The target is a DOD-type homing endonuclease domain-containing protein from Actinomycetes: MYDEQTREIALAAMAAGESLNAISKRLGVSRAALREWRDGKVRRTPPANCPRCGSGTLDTSSYAHLLGLYLGDGCLSRHRREVYALRIACDDVYPRLINEAAAAMSAVHPSRPVHRVRAVGYTSVVSYWKHWPCLFPQHGPGPKHGRTIALADWQREIVAEHPQLFLRGLFDSDGCRVTNWTTRTVAGQTKRYEYPRYMFSNESTDIMHLCQWALDLLEIPWRMPRRNALSVARRVAVAKLDQFVGPKS

The starting design is a 71-residue minibinder: MKRLKLILVGLDPLPEELKDRAEILSVTTDDDGTEIITVLIDVEDEEEFEELIEEFYFSSLITRITITDEN

Backbone model:
């Protein structure tokens, strides 16, 4: 699929007398497509609004957030006519998370409604679009921890621009903020100390490395007390995460 | 200088980084893998105490710490 600008340049070049072979080599457009445009036999289809394969724009901050949600709790399922359903499963006790997942989908694909499909104990936030695979090339069969998960260069650039929103998506999906208690008894008096921390749990080594990378971009120290569990527990680091993650709600 | 008795509860609650500081008094493991480890650790002041506890939570899957000052 070729964008509108490429087609306009090709049509102008044909009008100026440039051969189809020369245009094809210069613009990377098949001669078959050029003949169809010249002959007018293909109805002018409006350019696809996909940011990757068409001429659409991408709300990169909302996409970074949605990518984090997708990597944690999201999936793509294929439907009829090559349409995909993007789904984020959200626990019903977190209405802000449900609303934010829907807002992120709507900001990335504003021309279609976002559905909230209720089940017992959770809400599935769903958007249908043919081009969801263009935005999530990581999608595939089976669980994410059984596959290689890597970000394309354009995805890495967006995350590097918006690491806070990417981490918000990851931590809202597979993370938690807990307050641990320490008690100390001195001379018969007991004092209670609060130790807040963030935990992030994921069975995919690749997704864990992406979380670590985003934390490193923000200079937020972390440890791996287990292979599948990341801890952020320094008070200054927890305070940084509180600015853009916070407890689920 | 204060000697602290710590009862550490969690999964692998005594991290490798702190093993050399701790005298282990007892270890109990529940059926679900939860450990209860009692240790003695010396700290010089309140600042070191707070850093020590923060390090436990940073480096391990501890859920609870109960402390008694020993003299």

The site combines a target strand, N180 to V186, with a neighboring surface bearing Y195, R197, R223, R226 and R234. The binder's helix 2 lies across this surface, and its strand 4 pairs with the target strand. Residues numbered up to 71 are the binder's, and all higher numbers are the target's. Every structure and binding outcome here is computed from a model, not measured.

Problem: Y57 lies against N180, Y195 and R197 and hydrogen-bonds to W181 and T182, while L11 grazes R226 and T66 grazes T183. What do L11D, Y57W and T66Y do?

Solution: They give a predicted loss, with no reliable bound structure. Tryptophan may be too bulky here, though its effect is not isolated.

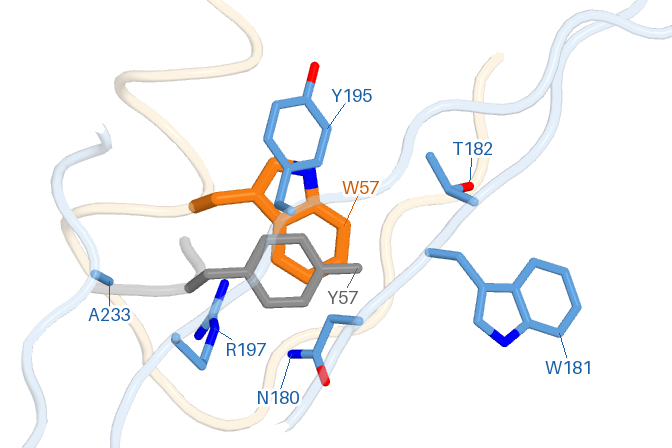
Y57W is shown near N180, Y195 and R197, with the old side chain gray, the new one orange and target residues blue. In every panel, a dashed line is a polar contact in that particular model; the text follows the consensus of the predictions, so the two can differ.

Problem: L4, in strand 1, brushes R184, and I53, in helix 2, rests on T182 and Y195. How do L4P and I53L fare?

Solution: The predicted loss is large, and the binder's placement is uncertain. Proline may disrupt the strand, or leucine may fit less well.

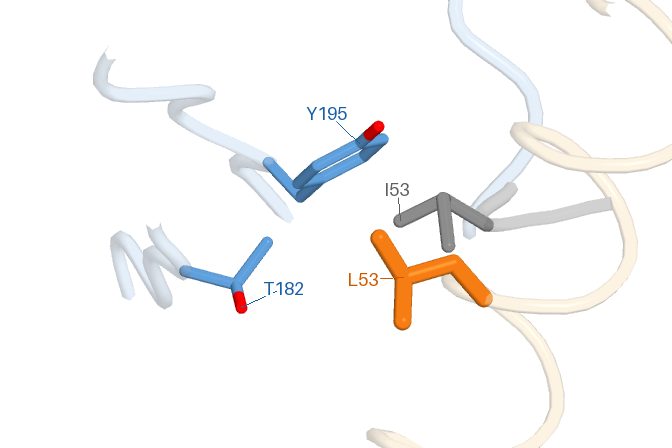
I53L is shown beside T182 and Y195.

Problem: E17, in helix 1, forms a salt bridge with R223, while L4, L11 and T66 make only glancing contacts. What follows from L4E, L11F, E17K and T66S?

Solution: Binding is predicted to weaken sharply. No dependable complex emerges, but lysine near R223 could turn attraction into repulsion.

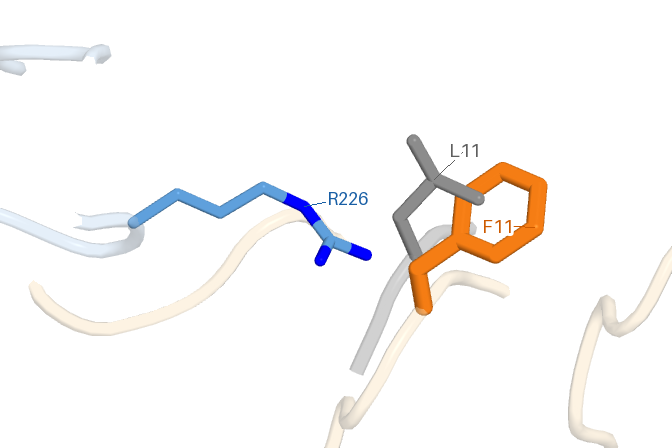
L11F is shown beside R226.

Problem: F49 contacts R184 and Y193, F58 covers P221, W222, R223, A233 and R234, and I67 meets T182 and R184. What do F49Y, F58M and I67V do?

Solution: A large predicted gain makes this the best design so far. M58 keeps the ring's packing partners and adds V232, while Y49 and V67 still meet R184. Elsewhere, E50 gains a hydrogen bond to Y195 and I65 a backbone bond to W181. Flexible methionine may let the binder settle better, but the three substitutions share the credit.

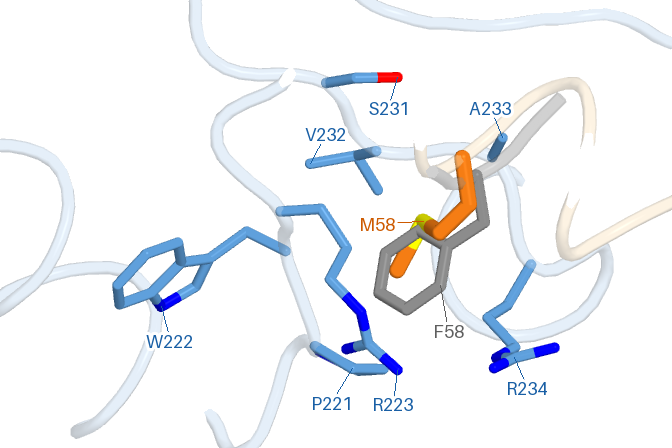
F58M is shown among P221, W222, R223, V232 and R234.

Problem: E46, in helix 2, forms a salt bridge with R184, and loop residue L11 skims R226. How do L11N and E46V compare?

Solution: The variant shows a large predicted loss and no trustworthy placement. Removing an acidic partner of R184 is a plausible cause.

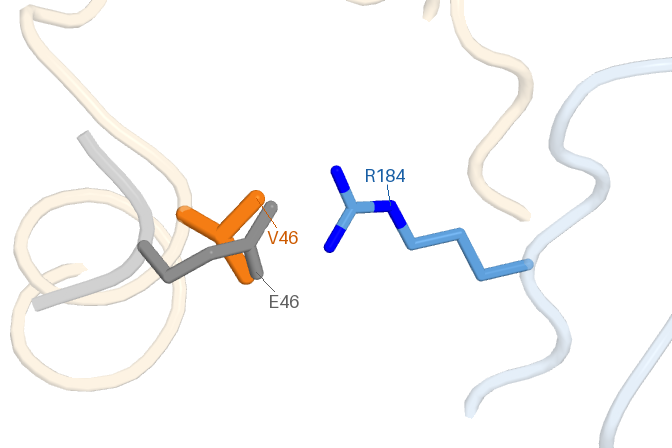
E46V is shown near R184, overlaid on the earlier design's pose.

Problem: Y49 and V67 both lean on R184, and V67 pairs with the backbone of T183 and T185. What about Y49L and V67I?

Solution: Predicted binding is about the same, so neither is kept. L49 still meets R184 and I67 regains T182, while the M58–V232 and I65–W181 contacts disappear. These changes may offset one another.

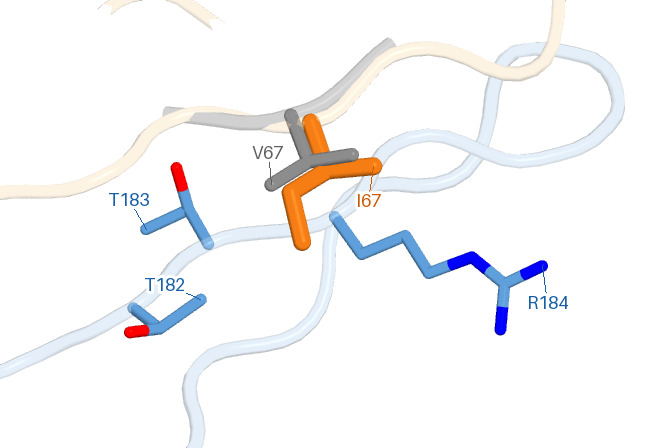
V67I is shown with T182, T183 and R184.

Problem: E55 bridges R223 and R234, Y57 hydrogen-bonds to W181 and T182, T63's backbone bonds to N180, and R64 grazes W181. What do E55D, Y57F, T63E and R64G do?

Solution: They are predicted to strengthen binding, and all carry forward. D55 keeps both salt bridges, F57 nestles against N180, T182, Y195 and R197, and E63 pairs with W181's backbone. S59 also bonds to R223. The tyrosine hydroxyl seems dispensable, and longer strand pairing may help.

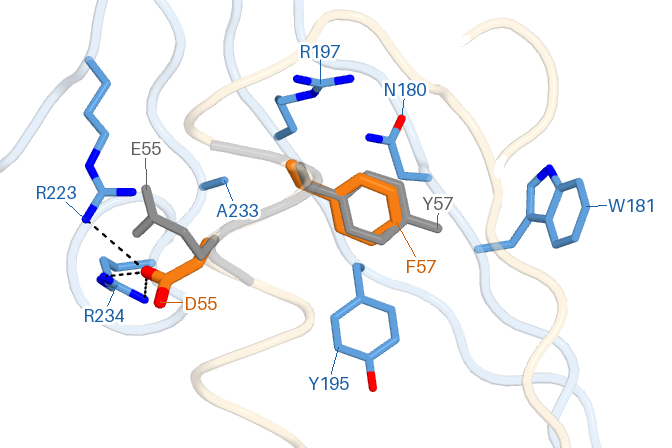
Y57F and E55D are shown with Y195, R197, R223 and R234.

Problem: E50 lies against Y195 and hydrogen-bonds to it, D55 bridges two arginines, L4 brushes R184, and E17 brushes R223. How do L4I, E17R, E50G and D55E fare?

Solution: A large predicted loss follows. R17 puts positive charge near R223, G50 loses Y195, and E55 bridges only R223. Repulsion and a helix loosened by glycine may both contribute.

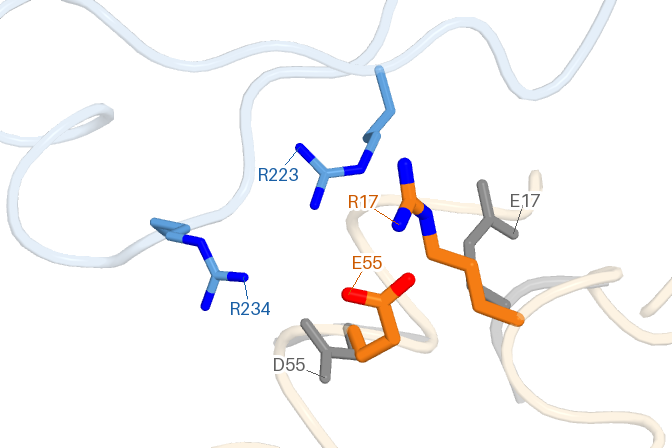
D55E and E17R are shown with R223 and R234.

Problem: E54 forms a salt bridge with R234 and D69 with R184, while E17 and G64 hardly reach the target. What follows from E17D, E54Q, G64E and D69N?

Solution: Binding is predicted to weaken greatly, leaving the complex uncertain. Neutral amides probably cannot replace the acids facing these arginines.

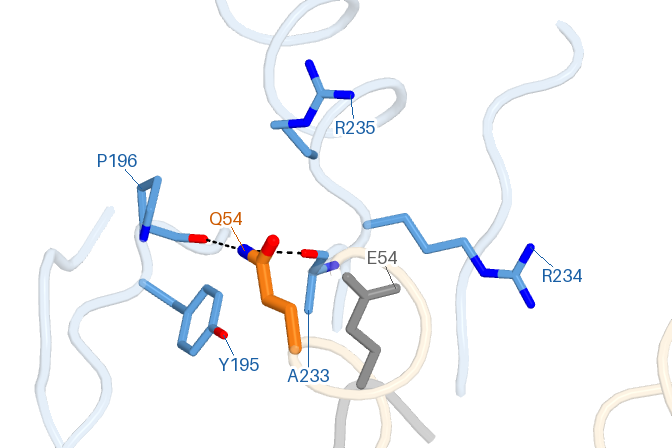
E54Q is shown near Y195, R234 and R235.

Problem: E54 engages R234, E63 and I65 pair with the target strand, and T66 skims W181 and T183. What do E54L, E63P, I65V and T66Y do?

Solution: They bring a large predicted loss, without a reliable bound structure. Leucine cannot form a salt bridge and proline cannot donate a backbone hydrogen bond, so either could be responsible.

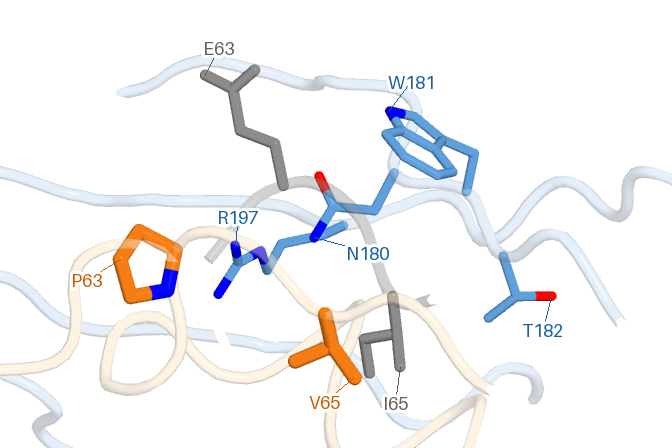
E63P and I65V are overlaid on the earlier pose, near N180, W181 and T182.

Problem: F57 sits among N180, T182, Y195 and R197, and T66 lightly touches the target strand. How do F57T and T66H compare?

Solution: Predicted binding falls steeply. H66 gains contacts with W181 and T183, but T57 retains only a backbone bond to R197. E50 also loses Y195, and I53 loses T182, suggesting that the ring helps seat the helix.

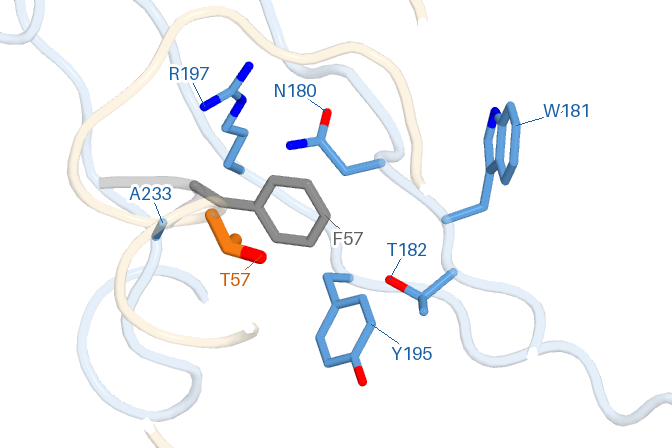
F57T is shown among N180, T182, Y195 and R197.

Problem: Loop residue S60 bonds to R197 through its backbone, and D69 contacts R184, T185 and V186. What about S60D and D69N?

Solution: The result is a large predicted loss, with no dependable placement. Both variants containing D69N fare badly, which hints that its lost charge matters, though S60D could also disturb the loop.

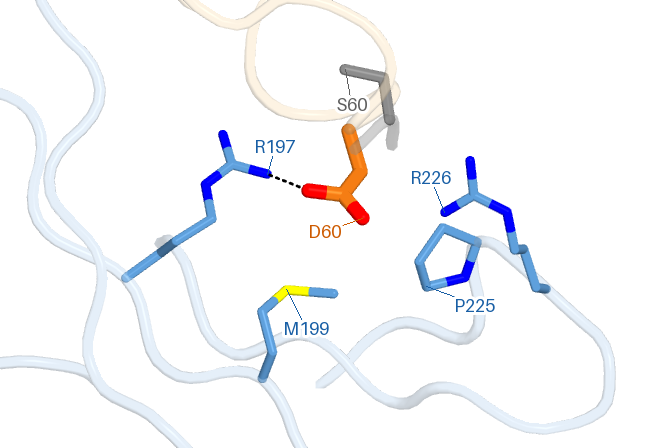
S60D is shown near R197, M199, P225 and R226.

Problem: L4 grazes R184, Y49 rests on it, and I65 pairs with W181 and T183. What do L4N, Y49L and I65A do?

Solution: They are predicted to weaken binding markedly. A65 keeps its backbone bonds, but L49 scarcely reaches R184, D55 loses R223, and D69 loses T185 and V186. Since Y49L is tolerated in an earlier variant, poorer packing within the binder at positions 4 and 65 seems likelier.

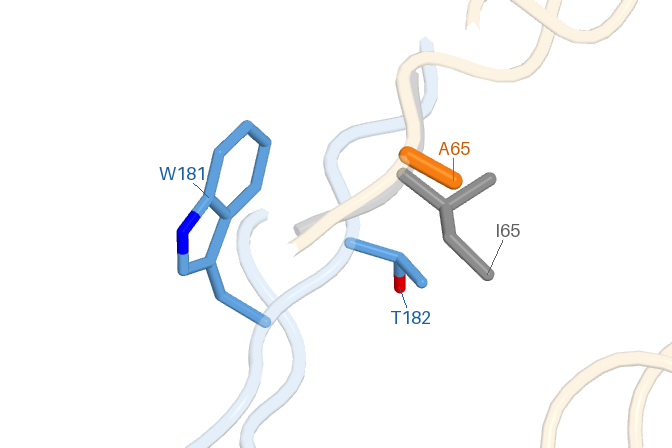
I65A is shown beside W181 and T182.

Problem: In the loop after helix 2, L61 lies against P225 and R226, and E63 pairs with W181. How do L61I and E63Q fare?

Solution: Predicted binding hardly changes, and neither is kept. The old contacts persist, while I61 adds a backbone bond to R197 and Q63 meets N180. Negative charge at position 63 appears unnecessary.

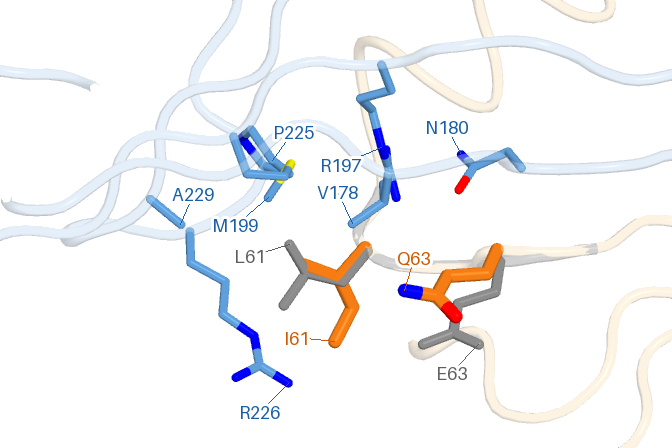
L61I and E63Q are shown with N180, R197, P225 and R226.

Problem: L11 now has no consistent target contact, and E63 bonds to W181 through its backbone. What follows from L11E and E63K?

Solution: A predicted gain makes this the best design so far. K63 keeps the backbone bond, E11 just reaches R226, and F57 loses T182. The contacts do not clearly explain the gain, although attraction between E11 and R226 may help.

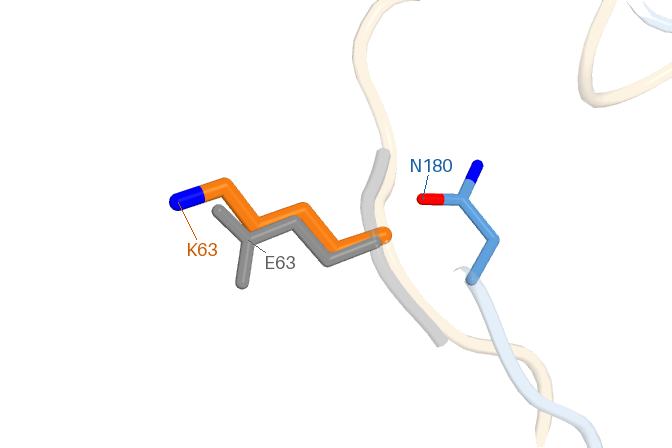
E63K is shown beside N180.

Problem: E54 engages R234, I62's backbone bonds to N180 and R197, and G64 brushes W181. What do E54D, I62E and G64D do?

Solution: The predicted loss is large, and no convincing complex forms. Aspartate may be too short at position 54, or the added acids may unsettle the loop and strand.

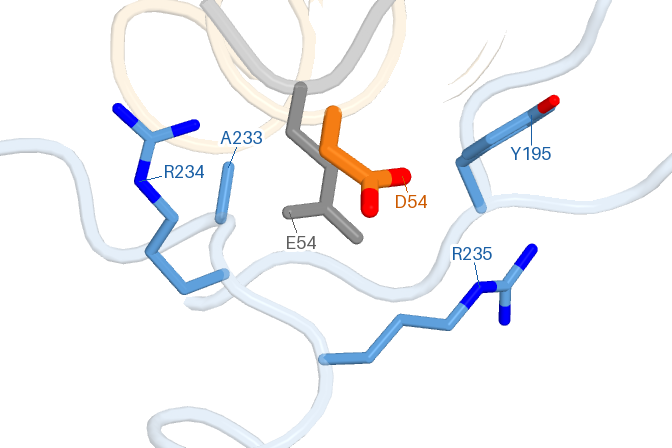
E54D is overlaid on the earlier pose, near Y195, R234 and R235.

Problem: I53 rests on T182 and Y195, and K63 pairs with W181. How do I53A and K63I compare?

Solution: Binding is predicted to weaken substantially, with placement uncertain. Alanine probably leaves a gap at position 53, although K63I may contribute.

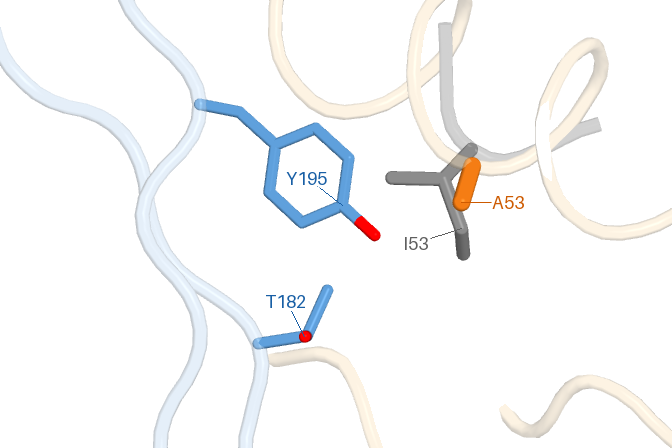
I53A is overlaid on the earlier pose, beside T182 and Y195.

The best design overall carries L11E, F49Y, E55D, Y57F, F58M, T63K, R64G and I67V, for a large predicted gain over the start: MKRLKLILVGEDPLPEELKDRAEILSVTTDDDGTEIITVLIDVEDEEEYEELIEDFFMSSLIKGITVTDEN

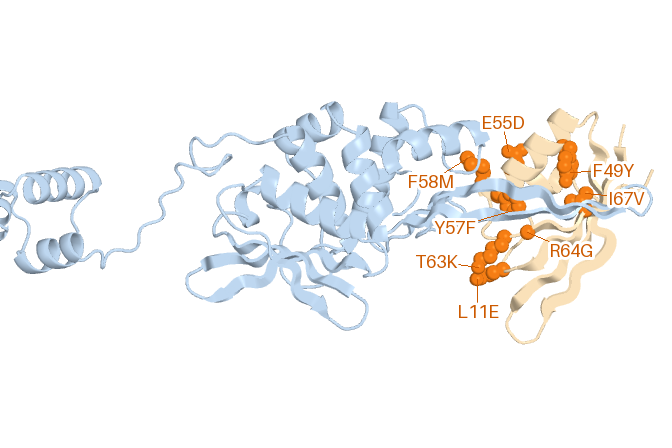
The final complex shows the target in pale blue, the binder in pale orange, and side chains that differ from the start as orange spheres.

The predictions favor a helix with a hydrophobic center: isoleucine at 53 against T182 and Y195, phenylalanine at 57 against N180, Y195 and R197, and methionine at 58 between P221–R223 and V232–R234. Around it they favor acids facing the target's arginines, with E46 and D69 at R184, E54 at R234, and D55 at R223 and R234, plus E50 bonding to Y195. They also favor backbone pairing from positions 63, 65, 67 and 69 to W181, T183 and T185. Leucine or isoleucine serves at 61, and valine or isoleucine at 67.

Because the substitutions come in groups, individual preferences remain inferences. The predictions argue against neutralizing the bridging acids, placing positive charge near R223, shrinking positions 53, 57 or 65 to small side chains, and putting proline in or beside the strands.